Q: How can a small helical protein cover a surface where aromatic rings lie among positive charges and loop backbone? That is the problem posed by this site on a DUF1801 domain-containing protein from a Bacteroidia bacterium.

The target: MSDVENFIYSNDGHQKDVMLFLHNYMVSQPAISAKIRFHIPFYYRKTWICYMNPRKDNSIEFCFIRGRELSDGQGILEYKGRVMVTSVNIKTVKDIPEQALFEVIQEAILLDENVPFTVKKKKK

The starting 64-residue binder: EEEESDEDAARRIRRELVEFAREMRAMIFRLAAGMDPETKKKYLEEAALMMEKLMEDLERDFSQ

In silico complex, binder last:
């Protein structure tokens, strides 16, 4: 088992189940790699895309590195006082907003692949 | 090792932030490898500014 899988299985209950579900989705995507950073799972292809942060309230915060550049058409992401990272908190597998979350994940993957990591400004 | 003080936790988090920033700079540098010198300089400068924002967010998230 990878270091990420070892971390996930070291957790219990809903946190383990949510992380495992989301991990399996992420690593099923072409060329996505997973690594432990800050003692939690991070995902990348060309650069860092997202990470999963287990919270003390027994939820998983699923966080997007370039969150401010994501359209989030269904409005599931929150800044929580951050400048660019956005996230959604998930308590159980049943609470996962699958359609909305998978859309945002796919957008984030395409953003990483196609848009340089820079302070991109609006078109003139 | 088991009983990490607040000072030891803060030192560990700062070290992890530094290492994460170094790793991300390496990723960004690798992506710039095919650019002409002027485009590369601009890309690296803009990426550095965005990375400062990211490090601020990560520090907030992991320092409580």
């Amino acid at each position: 088992m990878s270091d990420v899988e070892n971390f996930i299985y070291s957790n219990d209950g809903h946190q383990k189940d949510v992380m495992l579900f989301l991990h399996n989705y992420m690593v099923s995507q072409p060329a996505i790699s997973a690594k432990i950073r800050f003692h939690i799972p991070f995902y990348y292809r060309k650069t860092w895309i997202c990470y999963m942060n287990p919270r003390k309230d027994n939820s998983i915060e699923f966080c997007f590195i370039r969150g401010r550049e994501l359209s989030d058409g269904q409005g599931i992401l929150e800044y929580k006082g951050r400048v660019m990272v956005t996230s959604v908190n998930i308590k159980t597998v049943k609470d996962i907003p699958e359609q909305a979350l998978f859309e945002v994940i796919q957008e984030a993957i395409l953003l990483d692949e196609n848009v340089p990591f820079t302070v991109k400004k609006k078109k003139k | 090792e088991e009983e990490e003080s607040d000072e030891d936790a803060a030192r560990r988090i700062r070290r992890e932030l530094v290492e994460f920033a170094r790793e991300m700079r390496a990723m960004i540098f690798r992506l710039a490898a095919g650019m002409d010198p002027e485009t590369k300089k601009k890309y690296l400068e803009e990426a550095a500014l965005m990375m400062e924002k990211l490090m601020e967010d990560l520090e907030r998230d992991f320092s409580q």

A: Oily side chains can cover the rings, while charges and backbone need polar partners. The binder brings two helices to the task. All structures and outcomes here are computed, not measured in an assay. Each design makes one or more swaps in the template, the best binder so far, and is judged against it.

Q: Binder E46, in the second helix, lies against target T118 and V119. Is E46→T predicted to bind more or less avidly?

A: About equally, so the template stays. Threonine only grazes target F117 and V119, and binder M50 loses touch with target T118 and V119. Those contacts seem dispensable here.

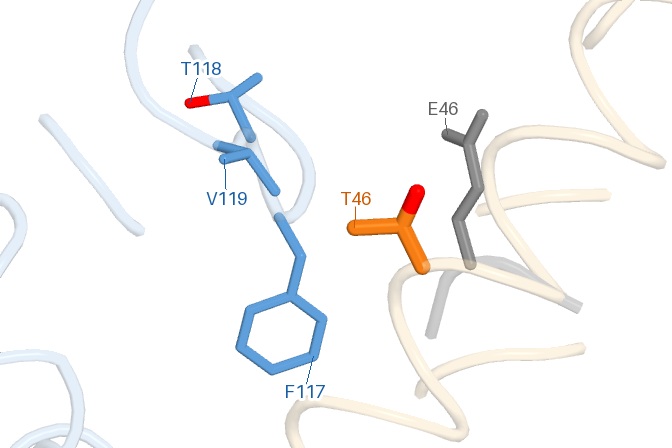
E46→T beside target F117, T118 and V119, with the old side chain gray, the new one orange and the target blue. Here and below, any dashes link polar atoms that lie close in one sampled model; the text follows the consensus of the predictions, so the two can differ.

Q: Binder M24 touches target W48 and F117, M50 covers target M84 and F117 to V119, and D57 hydrogen-bonds to the target backbone from V83 to V85. How would you classify M24→L, M50→T and D57→R together?

A: As strongly affinity-reducing in the prediction, with no reliable pose. Arginine cannot accept hydrogen bonds as aspartate does, and it brings positive charge toward target R82. That may explain the drop, but either methionine swap could contribute.

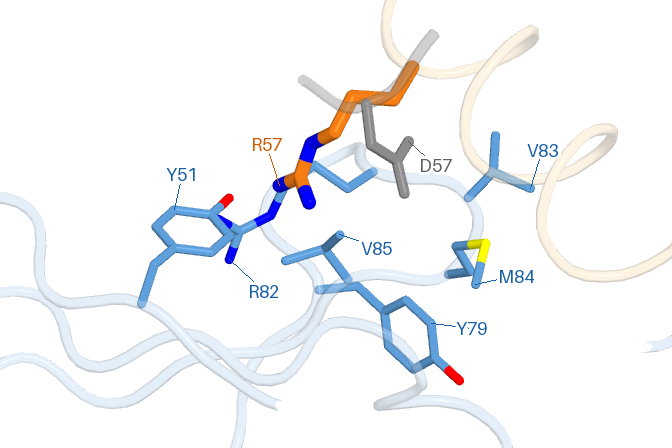
D57→R laid onto the earlier design's pose, near target R82, V83, M84 and V85.

Q: Binder D61 hydrogen-bonds to target Y51 and forms a salt bridge with target R82. Does D61→W tend to improve or spoil predicted binding?

A: It tends to spoil it. Tryptophan rests against target K80 and R82, but both polar bonds are gone. The added packing apparently cannot replace a carboxylate that serves two partners.

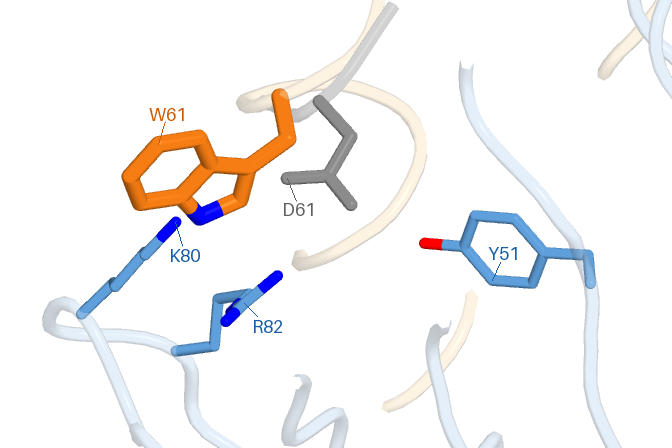
D61→W with target Y51, K80 and R82.

Q: Binder R60 hydrogen-bonds to the backbone of target G81. With R60→Y, is the binder expected to become less sticky?

A: No, stickier, and this design becomes the template. Tyrosine gives up the hydrogen bond and lies against target G81 and R82. A flat ring probably suits this loop, and removing a positive charge near target K80 and R82 may also help.

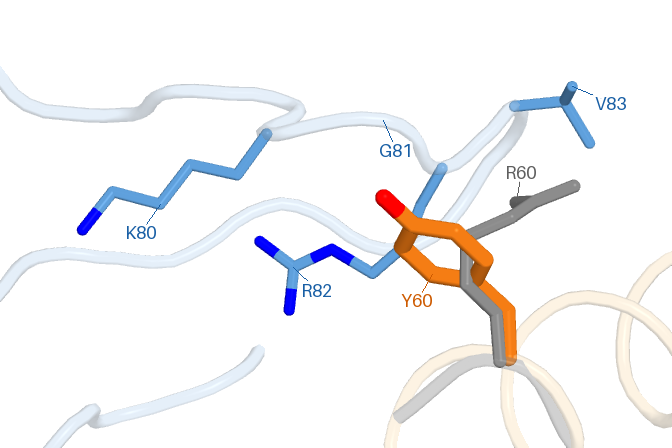
R60→Y with target K80, G81, R82 and V83.

Q: Binder L49 grazes target V119, L58 touches target F38 and Y51, and F62 sits among target F38, I40, F42 and Y51. Combining L49→R, L58→Y and F62→Y would impair predicted recognition. True?

A: True, and severely, with no dependable pose to inspect. The tyrosines may force extra bulk and hydroxyl groups into a snug, oily patch, though their effects cannot be separated from the arginine's.

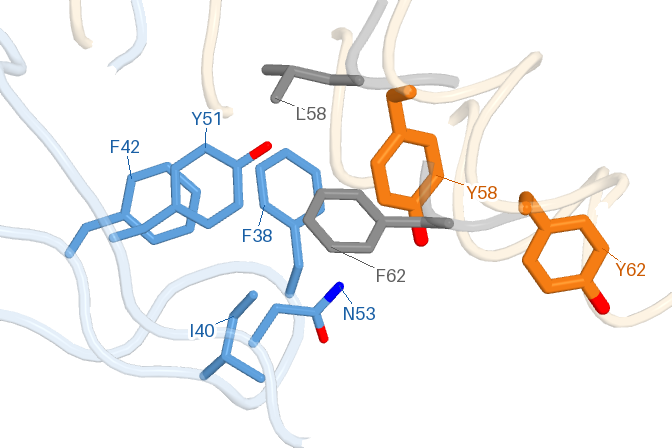
F62→Y and L58→Y with target F38, I40, F42 and Y51.

Q: In the present template, binder E46 rests on target T118. Is E46→Q predicted to bind less well?

A: No, about as well, and the template is unchanged. Glutamine lightly brushes target F117, T118 and V119. As with threonine, the negative charge appears unnecessary.

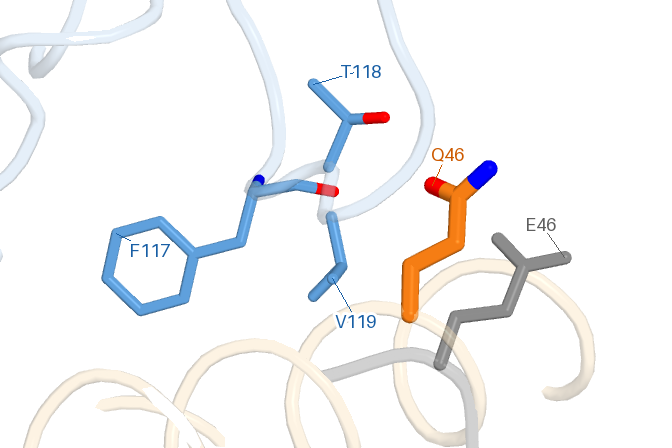
E46→Q with target F117, T118 and V119.

Q: Binder K53 only skims target R68, V83 and M84. Is K53→R more or less avid in the prediction?

A: About equally avid, so it is not kept. Arginine settles against target V83 with the same charge as lysine, and the closer contact seems to add little.

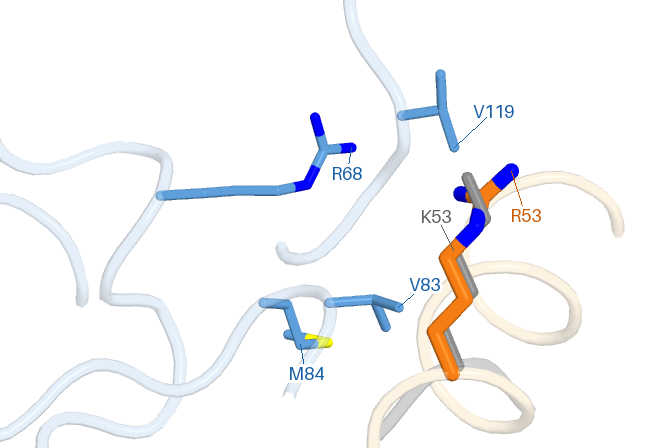
K53→R with target R68, V83, M84 and V119.

Q: Binder I28, in the first helix, and A47, in the second, both touch target F117, which binder M51 just reaches. Classify the predicted effect of I28→L, A47→S and M51→L together.

A: Affinity-enhancing, and all three swaps enter the template. L28 still meets target F117, while S47 and L51 touch it lightly. Binder E46 gains packing and a backbone-to-backbone hydrogen bond with target V119, and binder L49 now rests on V119 too. Repacking around F117 may seat this target loop better, but no single swap can take the credit.

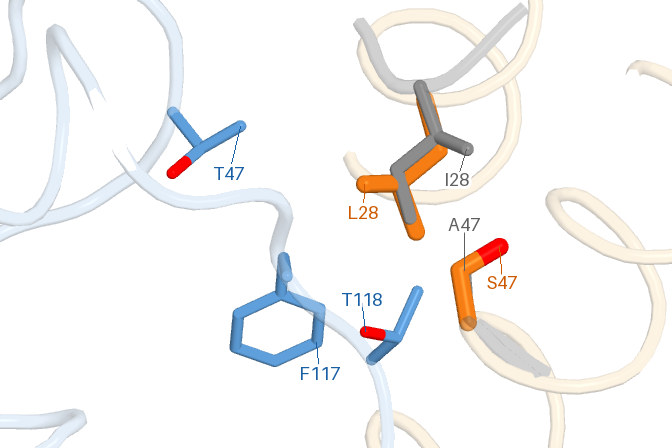
A47→S and I28→L with target T47, F117 and T118.

Q: Binder E46 now has that backbone bond and contacts target T118 and V119. Would E46→V improve or spoil modelled binding?

A: It tends to spoil it. Valine lies against target F117 and T118, losing V119 and the hydrogen bond. Branching close to the backbone may disturb that pairing. Threonine is also branched, but its harmless result belongs to a template without the bond.

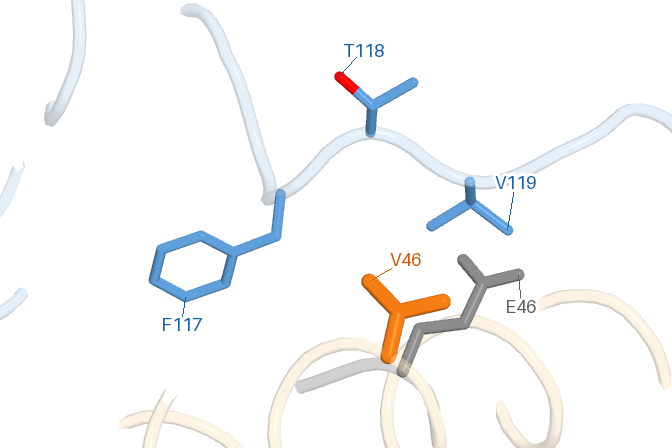
E46→V with target F117, T118 and V119.

Q: Binder R12, in the first helix, leans on target H39. Does R12→K make the binder less sticky in the prediction?

A: No, about equally sticky, and the template stands. Lysine makes no lasting target contact, while binder E16 gains a hydrogen bond to the backbone of target F38. The arginine's contact is probably minor, or else compensated.

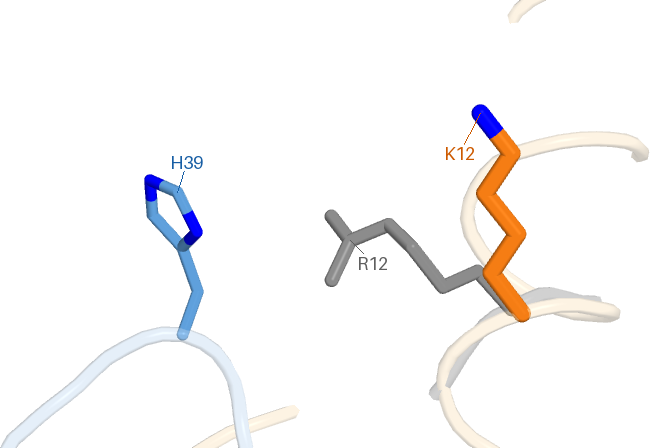
R12→K with target H39.

Q: Binder Y43 lies against target P116 and T118. Y43→F would impair modelled recognition. True?

A: Not true; recognition stays steady, and the swap is set aside. Phenylalanine keeps both contacts, suggesting that the hydroxyl contributes little.

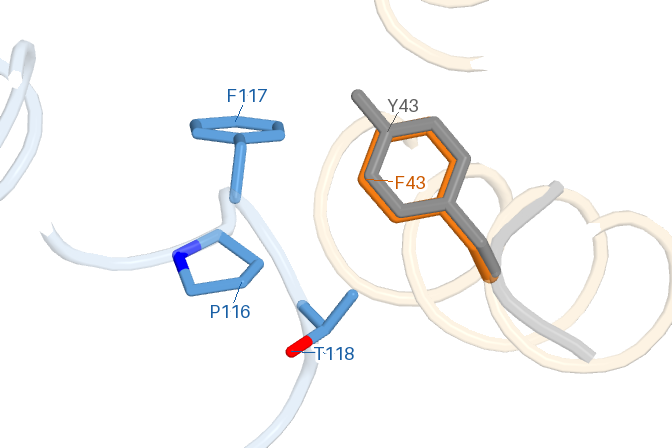
Y43→F with target P116, F117 and T118.

Q: Binder L28 touches target F117, D57 bonds to the target backbone from V83 to V85, and D61 pairs with target Y51 and R82. Is a design with L28→M, D57→M and D61→Q predicted to bind less well?

A: Yes, far less well. M28 keeps target F117 and Q61 still bonds to target Y51, but the salt bridge disappears. M57 touches target R82 and V85 without any backbone hydrogen bonds, and binder Y60 loses its hold on the loop. Losing both carboxylates is the likeliest cause, though the swaps are not isolated.

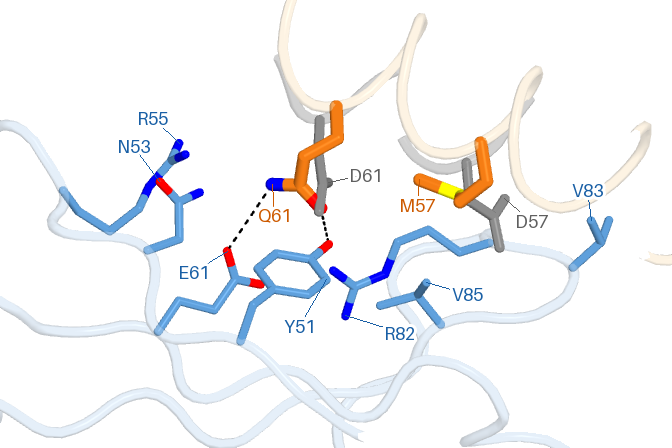
D57→M and D61→Q with target Y51, R82, V83 and V85.

Q: Binder L17, in the first helix, rests on target F38. Is L17→E expected to bind more or less avidly?

A: Less avidly. Glutamate still reaches target F38, but placing a charge against an oily ring is probably costly. Farther away, the backbone bond to target V119 is lost, and binder D61 sits near the like charge of target E61.

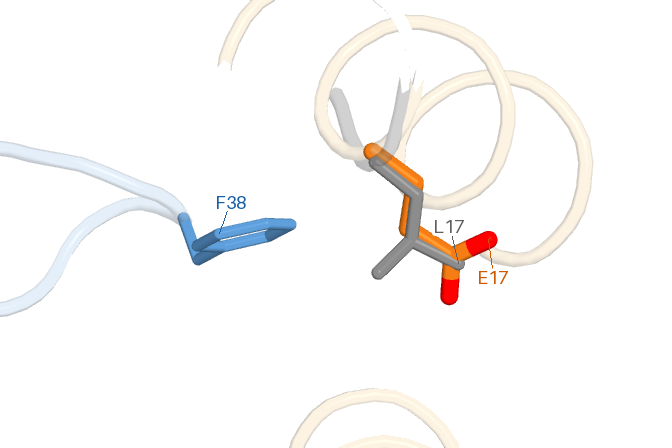
L17→E with target F38.

Q: Binder K53 now brushes target V83, M84 and V119. Is K53→I predicted to be affinity-enhancing, affinity-reducing or neutral?

A: Neutral, so lysine stays. Isoleucine packs against target V83 and M84, yet, as with arginine, firmer contact brings no clear gain. The position seems indifferent to positive or oily side chains.

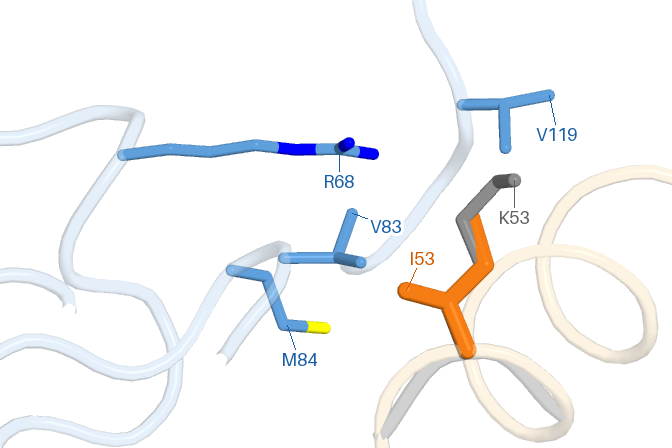
K53→I with target R68, V83, M84 and V119.

Q: Binder R11 has no regular target contact, E46 holds target T118 and V119, and K53 skims target V83 and M84. Do R11→A, E46→Q and K53→I together improve or spoil predicted binding?

A: They seem to do neither and are not carried forward. A11 stays clear of the target, and I53 meets target V83 and M84. Unlike valine, the unbranched glutamine preserves the backbone bond to target V119, which fits shape mattering more than charge here.

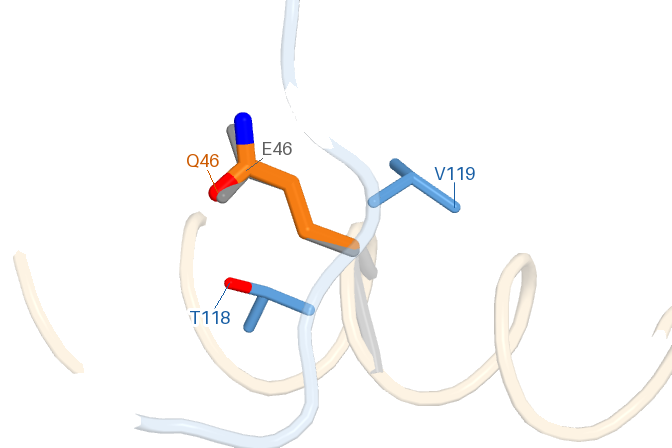
E46→Q with target T118 and V119.

Q: Binder L17, L31 and L49 touch target F38, K46 and V119, respectively. With L17→Q, L31→S and L49→F, does predicted stickiness fall?

A: Yes, sharply. Q17 and F49 keep their partners, but S31 lets go of target K46, and the backbone bond to target V119 disappears. Making two oily contacts polar may be costly, as may crowding V119 with a ring; the blame cannot be divided.

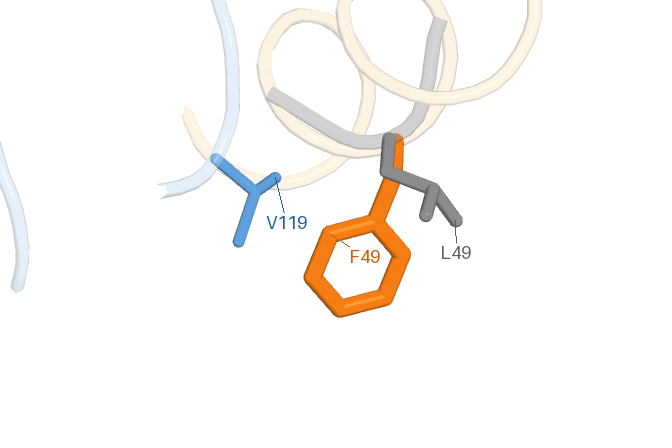
L49→F with target V119.

Q: Binder G34, in the loop between the helices, has no settled target contact. G34→D would impair predicted recognition. True?

A: Not true; recognition holds steady, and the template remains. Aspartate also stays off the target, so its charge presumably faces water.

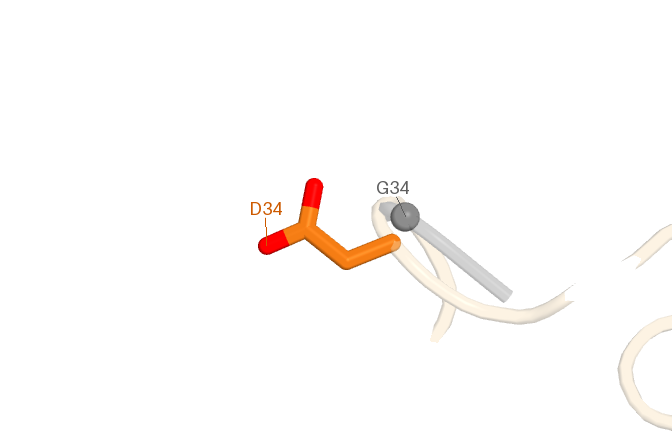
G34→D, with no target residue close enough to be drawn.

Q: Returning to binder L17 against target F38, is L17→V predicted to bind less well?

A: No, about as well, and leucine is retained. Valine keeps the contact with target F38. Set beside glutamate, it suggests that oiliness matters more than exact size.

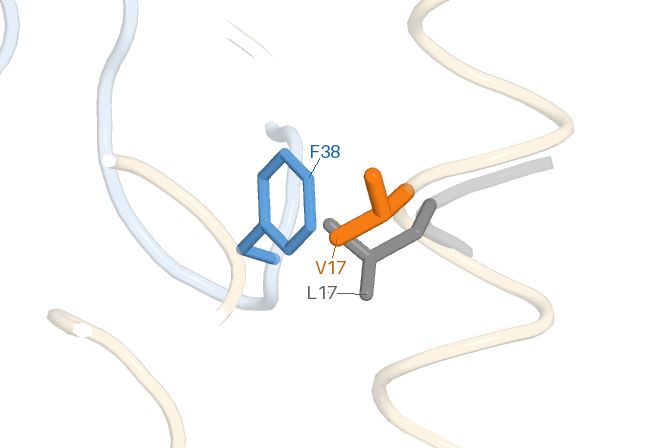
L17→V with target F38.

Q: Binder A9 makes no lasting target contact, Y43 lies on target P116 and T118, and K53 brushes target V83 and M84. Are A9→R, Y43→F and K53→I together expected to bind more or less avidly?

A: About equally, so the template stays. R9 remains off the interface, F43 keeps both partners, and I53 packs against target V83 and M84. The latter two swaps are neutral alone and show no benefit in this combination.

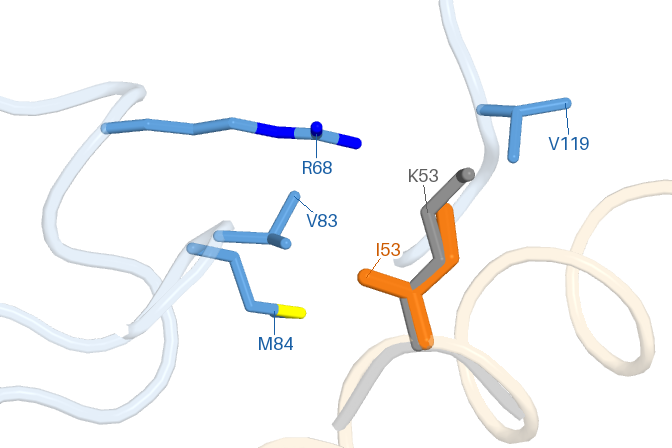
K53→I with target R68, V83, M84 and V119.

Q: Which design is best overall?

A: The one carrying R60→Y, I28→L, A47→S and M51→L. It has a confidently modelled interface and is predicted to bind better than the start.

Its sequence: EEEESDEDAARRIRRELVEFAREMRAMLFRLAAGMDPETKKKYLEESALMLEKLMEDLEYDFSQ

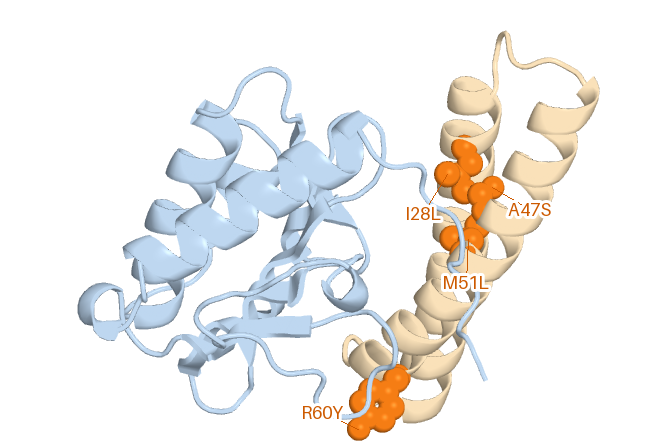
The final complex, with the target pale blue, the binder pale orange and side chains that differ from the start as orange spheres.

Q: What does this target want from a binder?

A: The predictions favor an oily face with well-placed carboxylates. Binder L17, F20, L58 and F62 gather around target F38, while binder M24, L28, M50 and L54 cover target F117. Position 17 accepts leucine or valine; most of the others are supported by their contacts, without individual tests.

At the target loop from G81 to V85, the predictions favor tyrosine at binder position 60 and aspartate at 61, which pairs with target Y51 and R82. Aspartate at binder position 57 also looks valuable for its backbone bonds, though it is only ever swapped in combination. Near target F117 to V119, they favor binder L28, S47 and L51 as a set, with glutamate or glutamine at 46. Binder positions 12, 34, 43 and 53 tolerate the swaps tried.

They disfavor glutamate at binder position 17, valine at 46 and tryptophan at 61. With less certainty, they also argue against removing the carboxylate at 57 or putting tyrosines at 58 and 62.